Side-chain changes in a minibinder against a DUF1801 domain-containing protein

A tryptophan in a loop was the most distinctive residue of the site on the target, a DUF1801 domain-containing protein from Pseudomonadota. The binder was a helical miniprotein of 94 residues.

Target sequence: MDELEHPFKDEIQRLRACILAVDPSIAEGIKWKAPSFRTSEYFATTNLRAKGATGVILHLGAKVRDAPPGGVKIKDPDGLLKWLAGDRAMVEFKTGQDLEDHAESFQALIRQWIRYL

Starting binder sequence: SREAARRLAAIRSILERQGAGRVLALADDPRFRRALRRRLRRLKRLVRRADDDDPALPVHIGVELDRIDEFARGQPRVRRRFRRLAAAILRHLQ

Predicted structure:
Amino acid sequence: MDELEHPFKDEIQRLRACILAVDPSIAEGIKWKAPSFRTSEYFATTNLRAKGATGVILHLGAKVRDAPPGGVKIKDPDGLLKWLAGDRAMVEFKTGQDLEDHAESFQALIRQWIRYL
Amino acid sequence: SREAARRLAAIRSILERQGAGRVLALADDPRFRRALRRRLRRLKRLVRRADDDDPALPVHIGVELDRIDEFARGQPRVRRRFRRLAAAILRHLQ
């Protein structure tokens, strides 16, 4: 994965590693020129902001129909999710340490999210 | 930023001037064409209403492009023409 063009390559690599570690079924790829992740369908795409912030947009890809009634329901005790729609949310980390501090909570969100695929 | 605004304007122009009409012209089945038109209109609205400094905009547009591509799975000529439109749009998202 040497096609990263973002100036914060180390942070992106930590995010990749964190997501891939959640479950053996998760594979990486590129969508819209950004590192992305899938099981049966793509569900996460990196959102590379300037100034060192890194993040991921969680989504349900192309095969999922309209959002489930009531939306995707995730237990998020640390409040990491910023909801953009019923089937789309963002998680942002300001620094690599911010990711490390919340890694287990973030991974728990991913574990829940992929059940909707 | 001024660069983000230029990219968004280019995408709007691509969709308005040629993209949707040429894709729709290949759809022979009236029910399929009507549903395809509705999806292309949704994409146009997304691009028209977009905030040019929204960091999630590429994902929002990308998801809609992929959904149209999947919708057109059974219509190869339509899908190929749509993929050319999508590629042009994606070049401006980078």

All structures and binding outcomes were computed predictions, and none was tested by experiment.

In the starting model, the tryptophan, target Trp32, lay against Val59, Val63 and Asp66 of binder helix 4 and Leu90 of helix 5, and its backbone formed a hydrogen bond with binder Gln94. Helix 4 also met the target's strands at Lys31, Thr45, Ile57, Leu84 and Arg88. Each candidate carried one change to the binder and was compared with the parent sequence, meaning the best design up to that point.

(1) The predicted binding outlook for Val63Asp was strongly negative. Valine in helix 4 had rested against target Trp32, His59 and Arg88, whereas the aspartate candidate could not be placed reliably on the target. The likely cause was the cost of removing water from a carboxylate at a position suited to nonpolar packing.

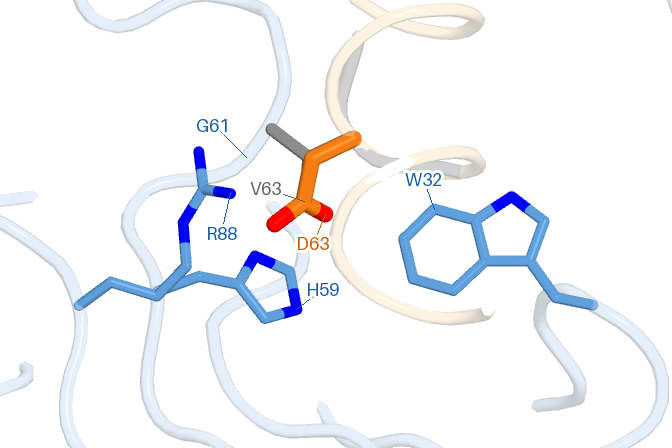
Val63Asp laid onto the parent's pose, with the old side chain in gray, the new one in orange, and target Trp32, His59, Gly61 and Arg88 in blue. Throughout, dashed lines are the polar contacts of just the one model drawn; a bond that most other predictions lack is treated as absent in the text.

(2) Swapping in Glu64Gln left predicted binding much like that of the parent sequence. Glutamate had formed a salt bridge with target Arg88, and glutamine found no lasting partner. Binder Arg67 also lost its hydrogen bond to target Gly61, but gains elsewhere, including a hydrogen bond from binder Asp66 to target Trp32, may have compensated. The change was not kept.

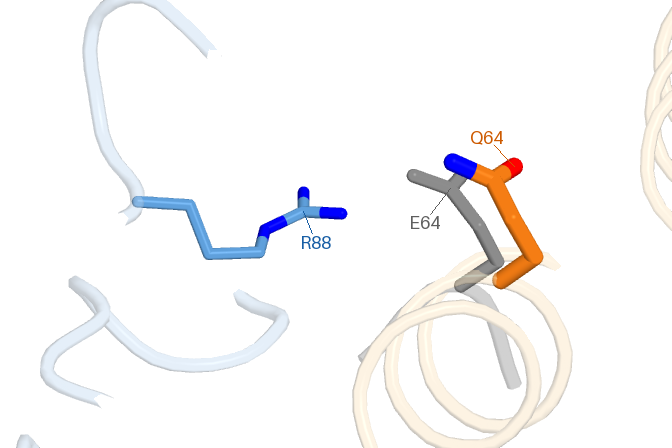
Glu64Gln beside target Arg88.

(3) With Val59Leu, the binder was predicted to grip the target less well. Valine in helix 4 had fitted against target Trp32, Thr45 and Ile57, and leucine yielded no dependable model of the complex. Since both are hydrophobic, the difference probably lay in leucine's greater length and different branching.

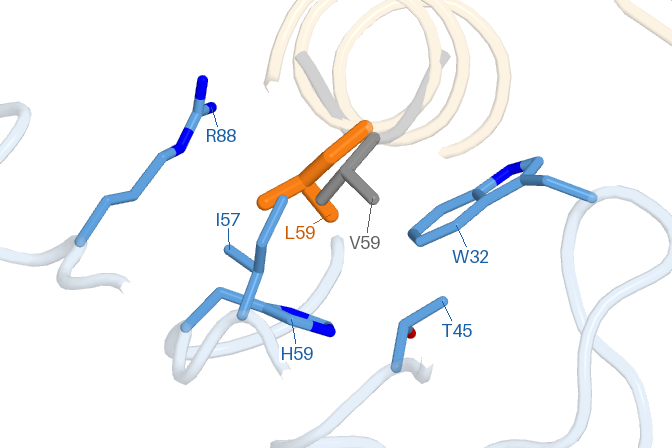
Val59Leu among target Trp32, Thr45, Ile57, His59 and Arg88.

(4) When Val59Glu was made, the binder was expected to bind worse. Its placement became uncertain, leaving no clear counterpart to valine's contacts with target Trp32, Thr45 and Ile57. A longer, charged side chain presumably matched this largely nonpolar patch poorly.

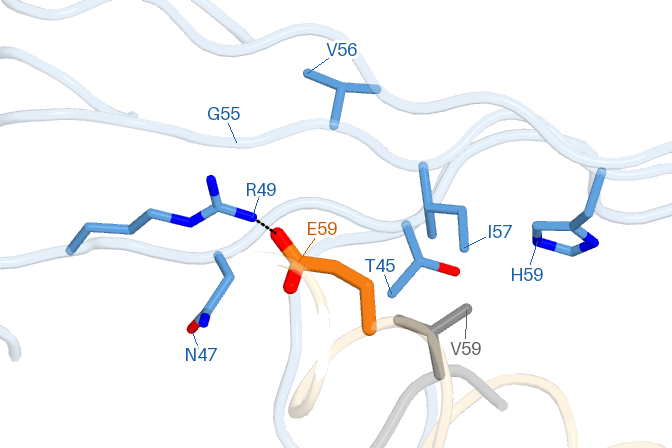
Val59Glu with nearby target residues, including Thr45, Asn47, Arg49, Ile57 and His59.

(5) For Asp66Gln, the computed outlook was much poorer than for the parent sequence. Aspartate in helix 4 had paired with target Lys31 while lying against Trp32, and the glutamine candidate had no well-defined bound arrangement. A neutral amide cannot form that salt bridge, which suggested that the negative charge mattered here.

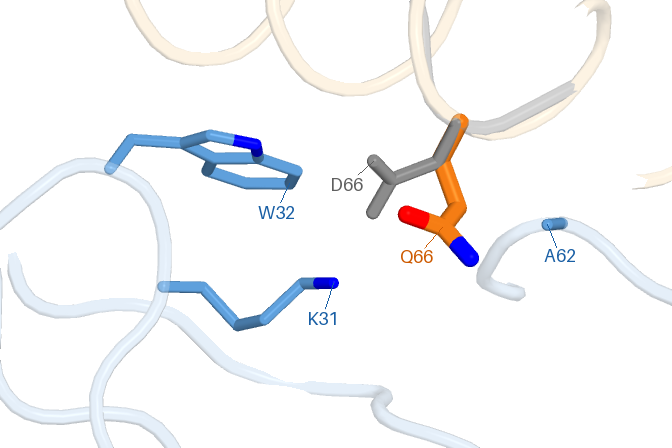
Asp66Gln laid onto the parent's pose, near target Lys31, Trp32 and Ala62.

(6) Introducing Val63Glu gave a far weaker binder in the prediction. Valine's packing against target Trp32, His59 and Arg88 gave way to an unreliable model, as it had with aspartate. Extra reach apparently did not make an acid acceptable here, even with a target arginine nearby.

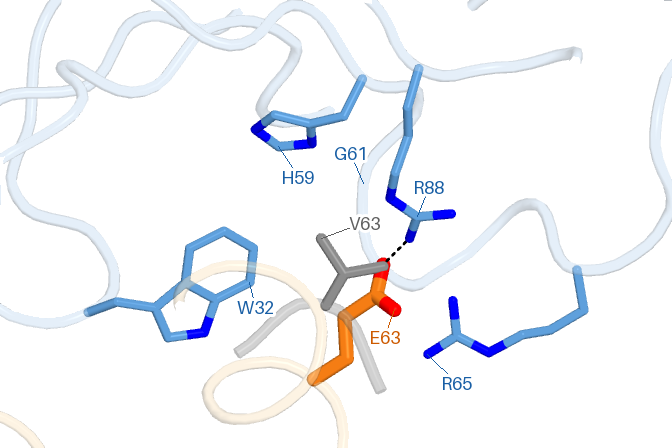
Val63Glu among target Trp32, His59, Gly61, Arg65 and Arg88.

(7) With Pro55Leu, the modelled grip on the target stayed about the same. Proline, in the loop before helix 4, had touched target Arg49, while leucine instead made a backbone hydrogen bond to target Asn47. One modest contact seemed to substitute for another, and proline was retained.

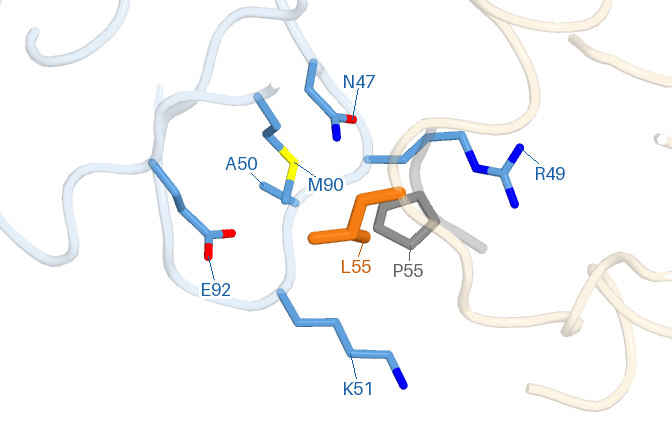
Pro55Leu near target Asn47, Arg49, Ala50, Lys51, Met90 and Glu92.

(8) Once Pro55Arg was made, the binder was predicted to bind about equally well. Arginine preserved the contact with target Arg49 and added a salt bridge to Glu92, but binder Val59 lost touch with target Trp32. Either these effects offset each other or the ion pair was worth little, as is common near solvent. The starting design remained the parent sequence.

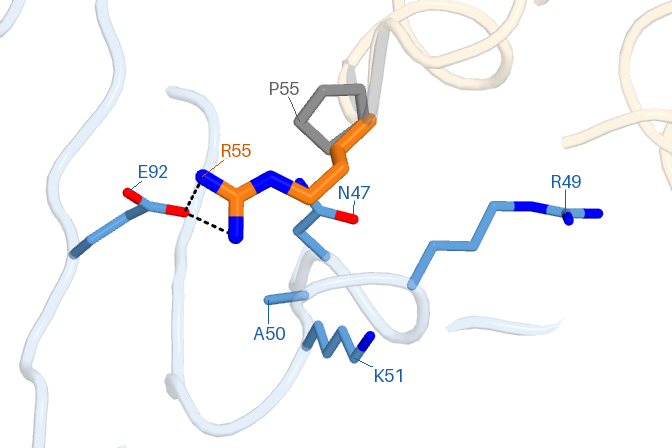
Pro55Arg near target Asn47, Arg49, Ala50, Lys51 and Glu92.

(9) Arg67His had a negative predicted outlook. Arginine in helix 4 had hydrogen-bonded to the backbone of target Gly61, leaned on Ala62 and paired with Asp87, although it lay near the like charge of Arg88. Histidine gave no trustworthy placement, perhaps because its short, polar side chain covered this target loop less well.

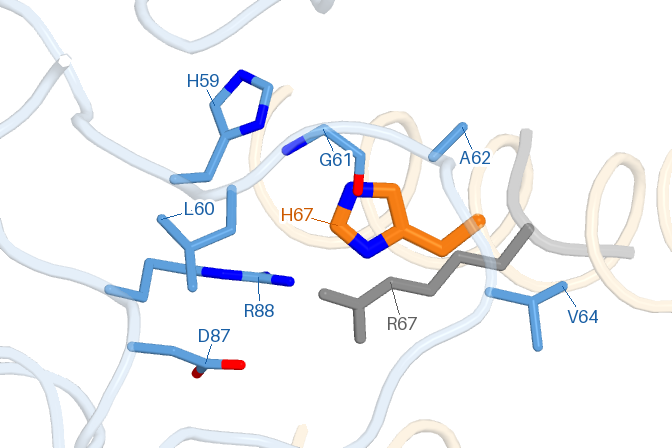
Arg67His with surrounding target residues, including Gly61, Ala62, Asp87 and Arg88.

(10) Swapping in Val63Leu produced a far stronger predicted binder. Leucine kept valine's contacts with target Trp32, His59 and Arg88 and extended to Gly61 and Ala62. Elsewhere, binder Pro55 met target Met90, and binder Asp66 gained a hydrogen bond to target Trp32. The longer nonpolar side chain appeared to fill space that valine had left open, and this candidate became the parent sequence.

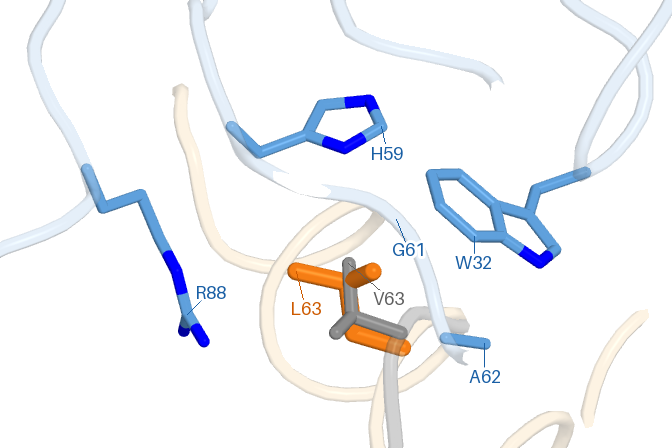
Val63Leu among target Trp32, His59, Gly61, Ala62 and Arg88.

(11) With Asp66Ser, the computed grip was far weaker than that of the new parent sequence. Serine kept the hydrogen bond to target Trp32 but gave up the salt bridge to Lys31 and the packing against Trp32 and Ala62. Binder Val59 and Leu63 also parted from target Trp32 and Ala62, respectively. A hydrogen bond alone seemed unable to replace the carboxylate.

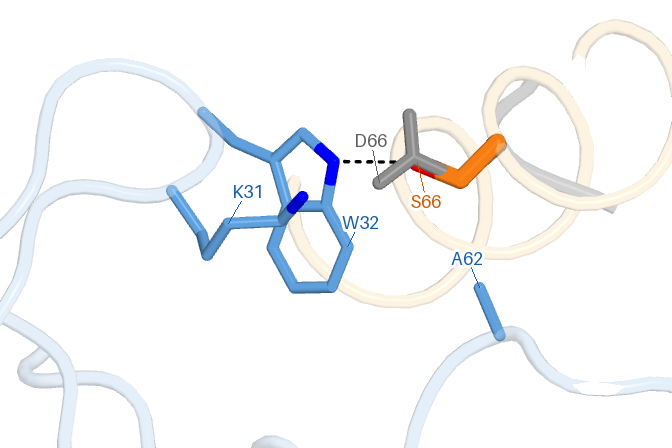
Asp66Ser beside target Lys31, Trp32 and Ala62.

(12) When Leu63Phe was made, predicted binding became much worse. Leucine had nestled among target Trp32, His59, Gly61, Ala62 and Arg88, but the phenylalanine candidate could not be positioned with confidence. The space that accepted leucine was probably too small, or unsuitably shaped, for a rigid aromatic ring.

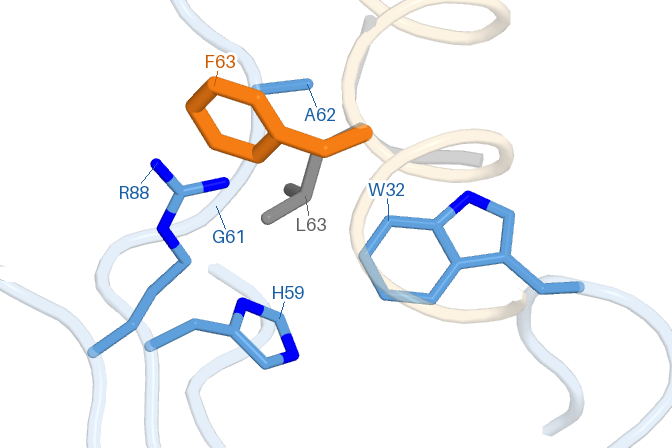
Leu63Phe among target Trp32, His59, Gly61, Ala62 and Arg88.

(13) The modelled outlook for Asp66Glu was unfavorable. Glutamate reproduced aspartate's salt bridge to target Lys31, its hydrogen bond to Trp32 and its packing against Trp32 and Ala62. However, the backbone of binder Gly62 lost its hydrogen bond to target Trp32. The extra methylene may have shifted the helix against the tryptophan, so that retaining the charge only limited the damage.

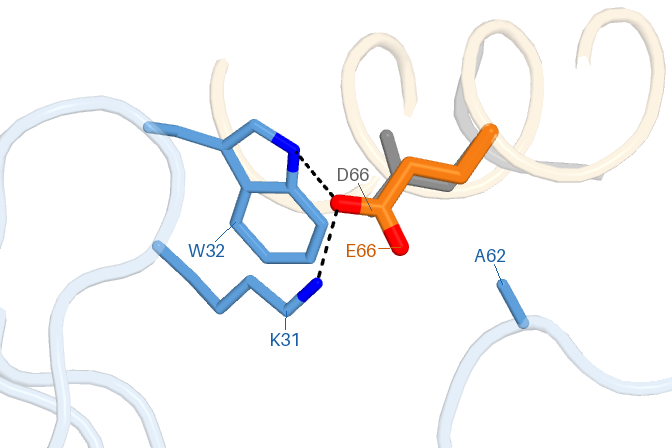
Asp66Glu beside target Lys31, Trp32 and Ala62.

(14) Substituting Arg67Ala left a weaker binder in the calculation. In this parent sequence, arginine hydrogen-bonded to the backbone of target Gly61 and lay against Ala62, whereas alanine only grazed Ala62. Any relief from repulsion by target Arg88 apparently failed to repay the lost contact.

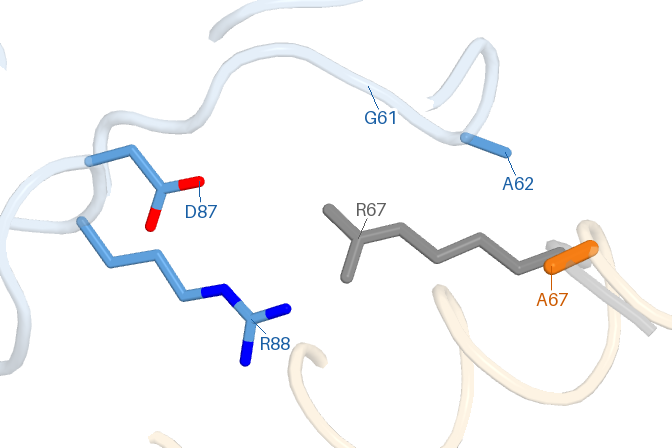
Arg67Ala near target Gly61, Ala62, Asp87 and Arg88.

(15) With Leu93Arg, the binder was predicted to hold the target far less well. This helix 5 residue had made a backbone hydrogen bond to target Arg49, while arginine instead lay against Trp32 and bonded to its backbone. Binder Glu70 gained a contact with target Lys63, but binder Pro55, Ala56 and Leu63 separated from target Met90, Ile57 and Ala62, respectively. The new interactions seemed to come at the expense of the seating of helix 4.

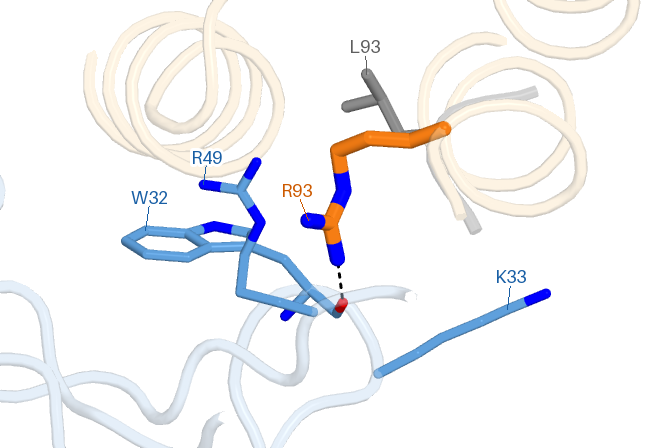
Leu93Arg near target Trp32, Lys33 and Arg49.

(16) When Val59Leu was made in the parent sequence carrying Leu63, binding was expected to be far worse. Valine had contacted target Trp32, Thr45, Ile57 and His59, of which leucine kept only Ile57 while adding Asn47. Binder Pro55, Ala56 and Leu63 lost the same contacts as in the preceding candidate. Leucine had now fared poorly in both backgrounds, suggesting that this patch required a compact side chain.

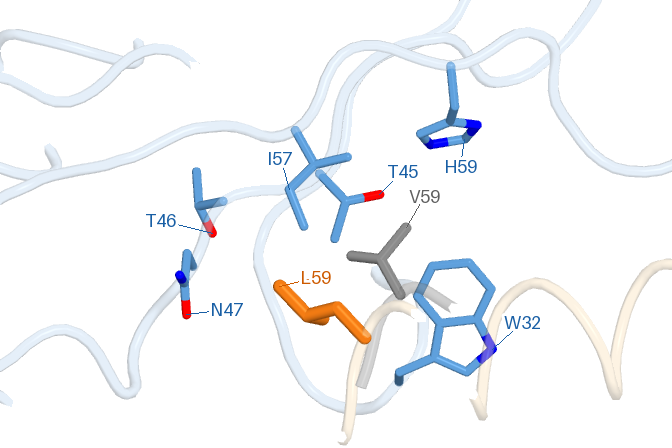
Val59Leu among target Trp32, Thr45, Thr46, Asn47, Ile57 and His59.

(17) The predicted outlook for Arg67Met was about neutral. Methionine stayed against target Ala62, shedding both the hydrogen bond to Gly61 and the like charge near Arg88. Set beside alanine and histidine, this suggested that a side chain long enough to pack well mattered more than charge. Arginine was retained.

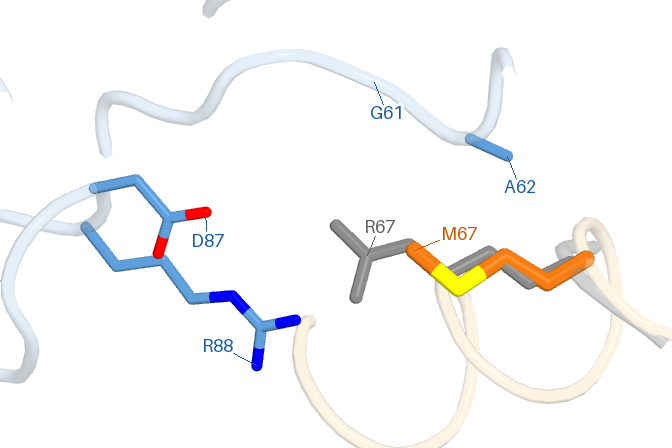
Arg67Met near target Gly61, Ala62, Asp87 and Arg88.

(18) Swapping in Leu90Ile gave a stronger binder in the model. Leucine in helix 5 had rested on target Trp32, and isoleucine touched both Trp32 and Lys33. As the two are isomers, the gain probably came from shape, with branching nearer the backbone better matching this target loop. The change was carried forward alongside Val63Leu.

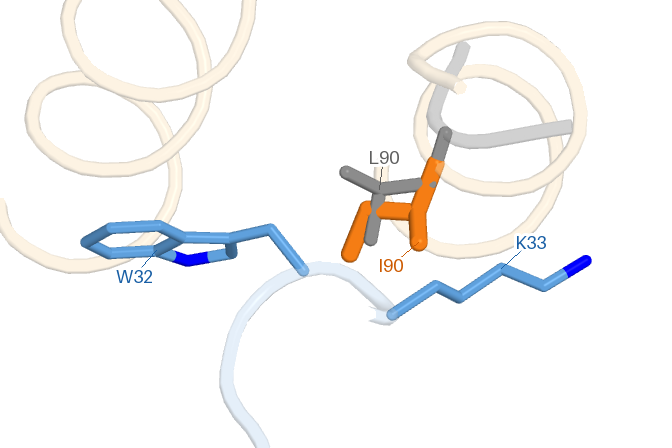
Leu90Ile beside target Trp32 and Lys33.

(19) With Arg67Tyr, the predicted grip was about the same as that of the updated parent sequence. Arginine there lay against target Ala62, close to the positive charge of Arg88, and tyrosine maintained the Ala62 contact without a charge. Like methionine, it appeared to offer enough reach but no advantage, and it was not adopted.

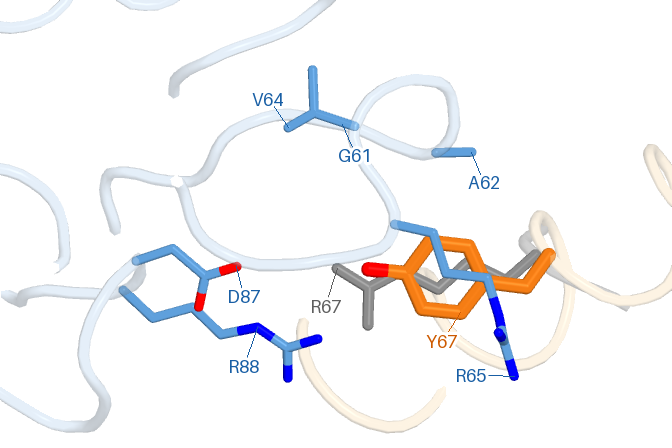
Arg67Tyr near target Gly61, Ala62, Val64, Arg65, Asp87 and Arg88.

The best design overall was Val63Leu + Leu90Ile. It ranked far above the starting design in predicted binding, and its interface was modelled with confidence.

Final binder sequence: SREAARRLAAIRSILERQGAGRVLALADDPRFRRALRRRLRRLKRLVRRADDDDPALPVHIGLELDRIDEFARGQPRVRRRFRRLAAAIIRHLQ

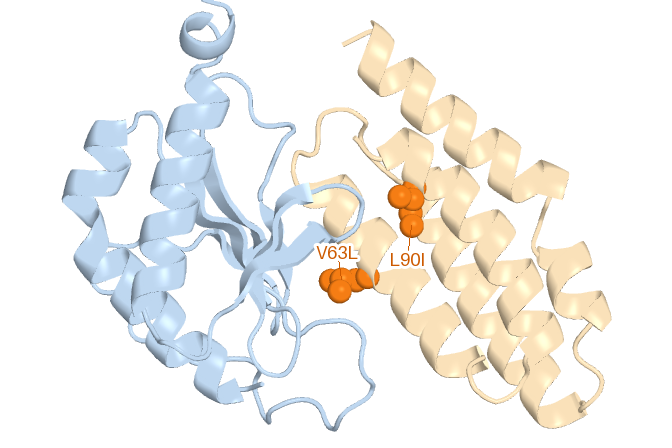
The whole final complex, with the target in pale blue, the binder in pale orange and the side chains of Val63Leu + Leu90Ile as orange spheres.

Overall, the predictions favored closely fitted aliphatic side chains around target Trp32, with binder positions 59, 63, 66 and 90 carrying the interface. Position 59 did best with a compact valine against target Thr45 and Ile57, position 63 with a leucine reaching target Gly61 and Ala62, and position 90 with an isoleucine spanning target Trp32 and Lys33. Position 66 favored aspartate, whose charge and short length both seemed to matter in engaging target Lys31 and Trp32. Binder position 67 accepted arginine, methionine or tyrosine against target Ala62, and positions 55 and 64 tolerated the few changes tried.

The predictions argued against acids at binder positions 59 and 63, added bulk in the form of Leu59 or Phe63, a neutral or longer residue at 66, alanine or histidine at 67, and arginine at 93. A new salt bridge or hydrogen bond did not by itself improve predicted binding, and the gains came from small adjustments of nonpolar size and shape beside the target's tryptophan.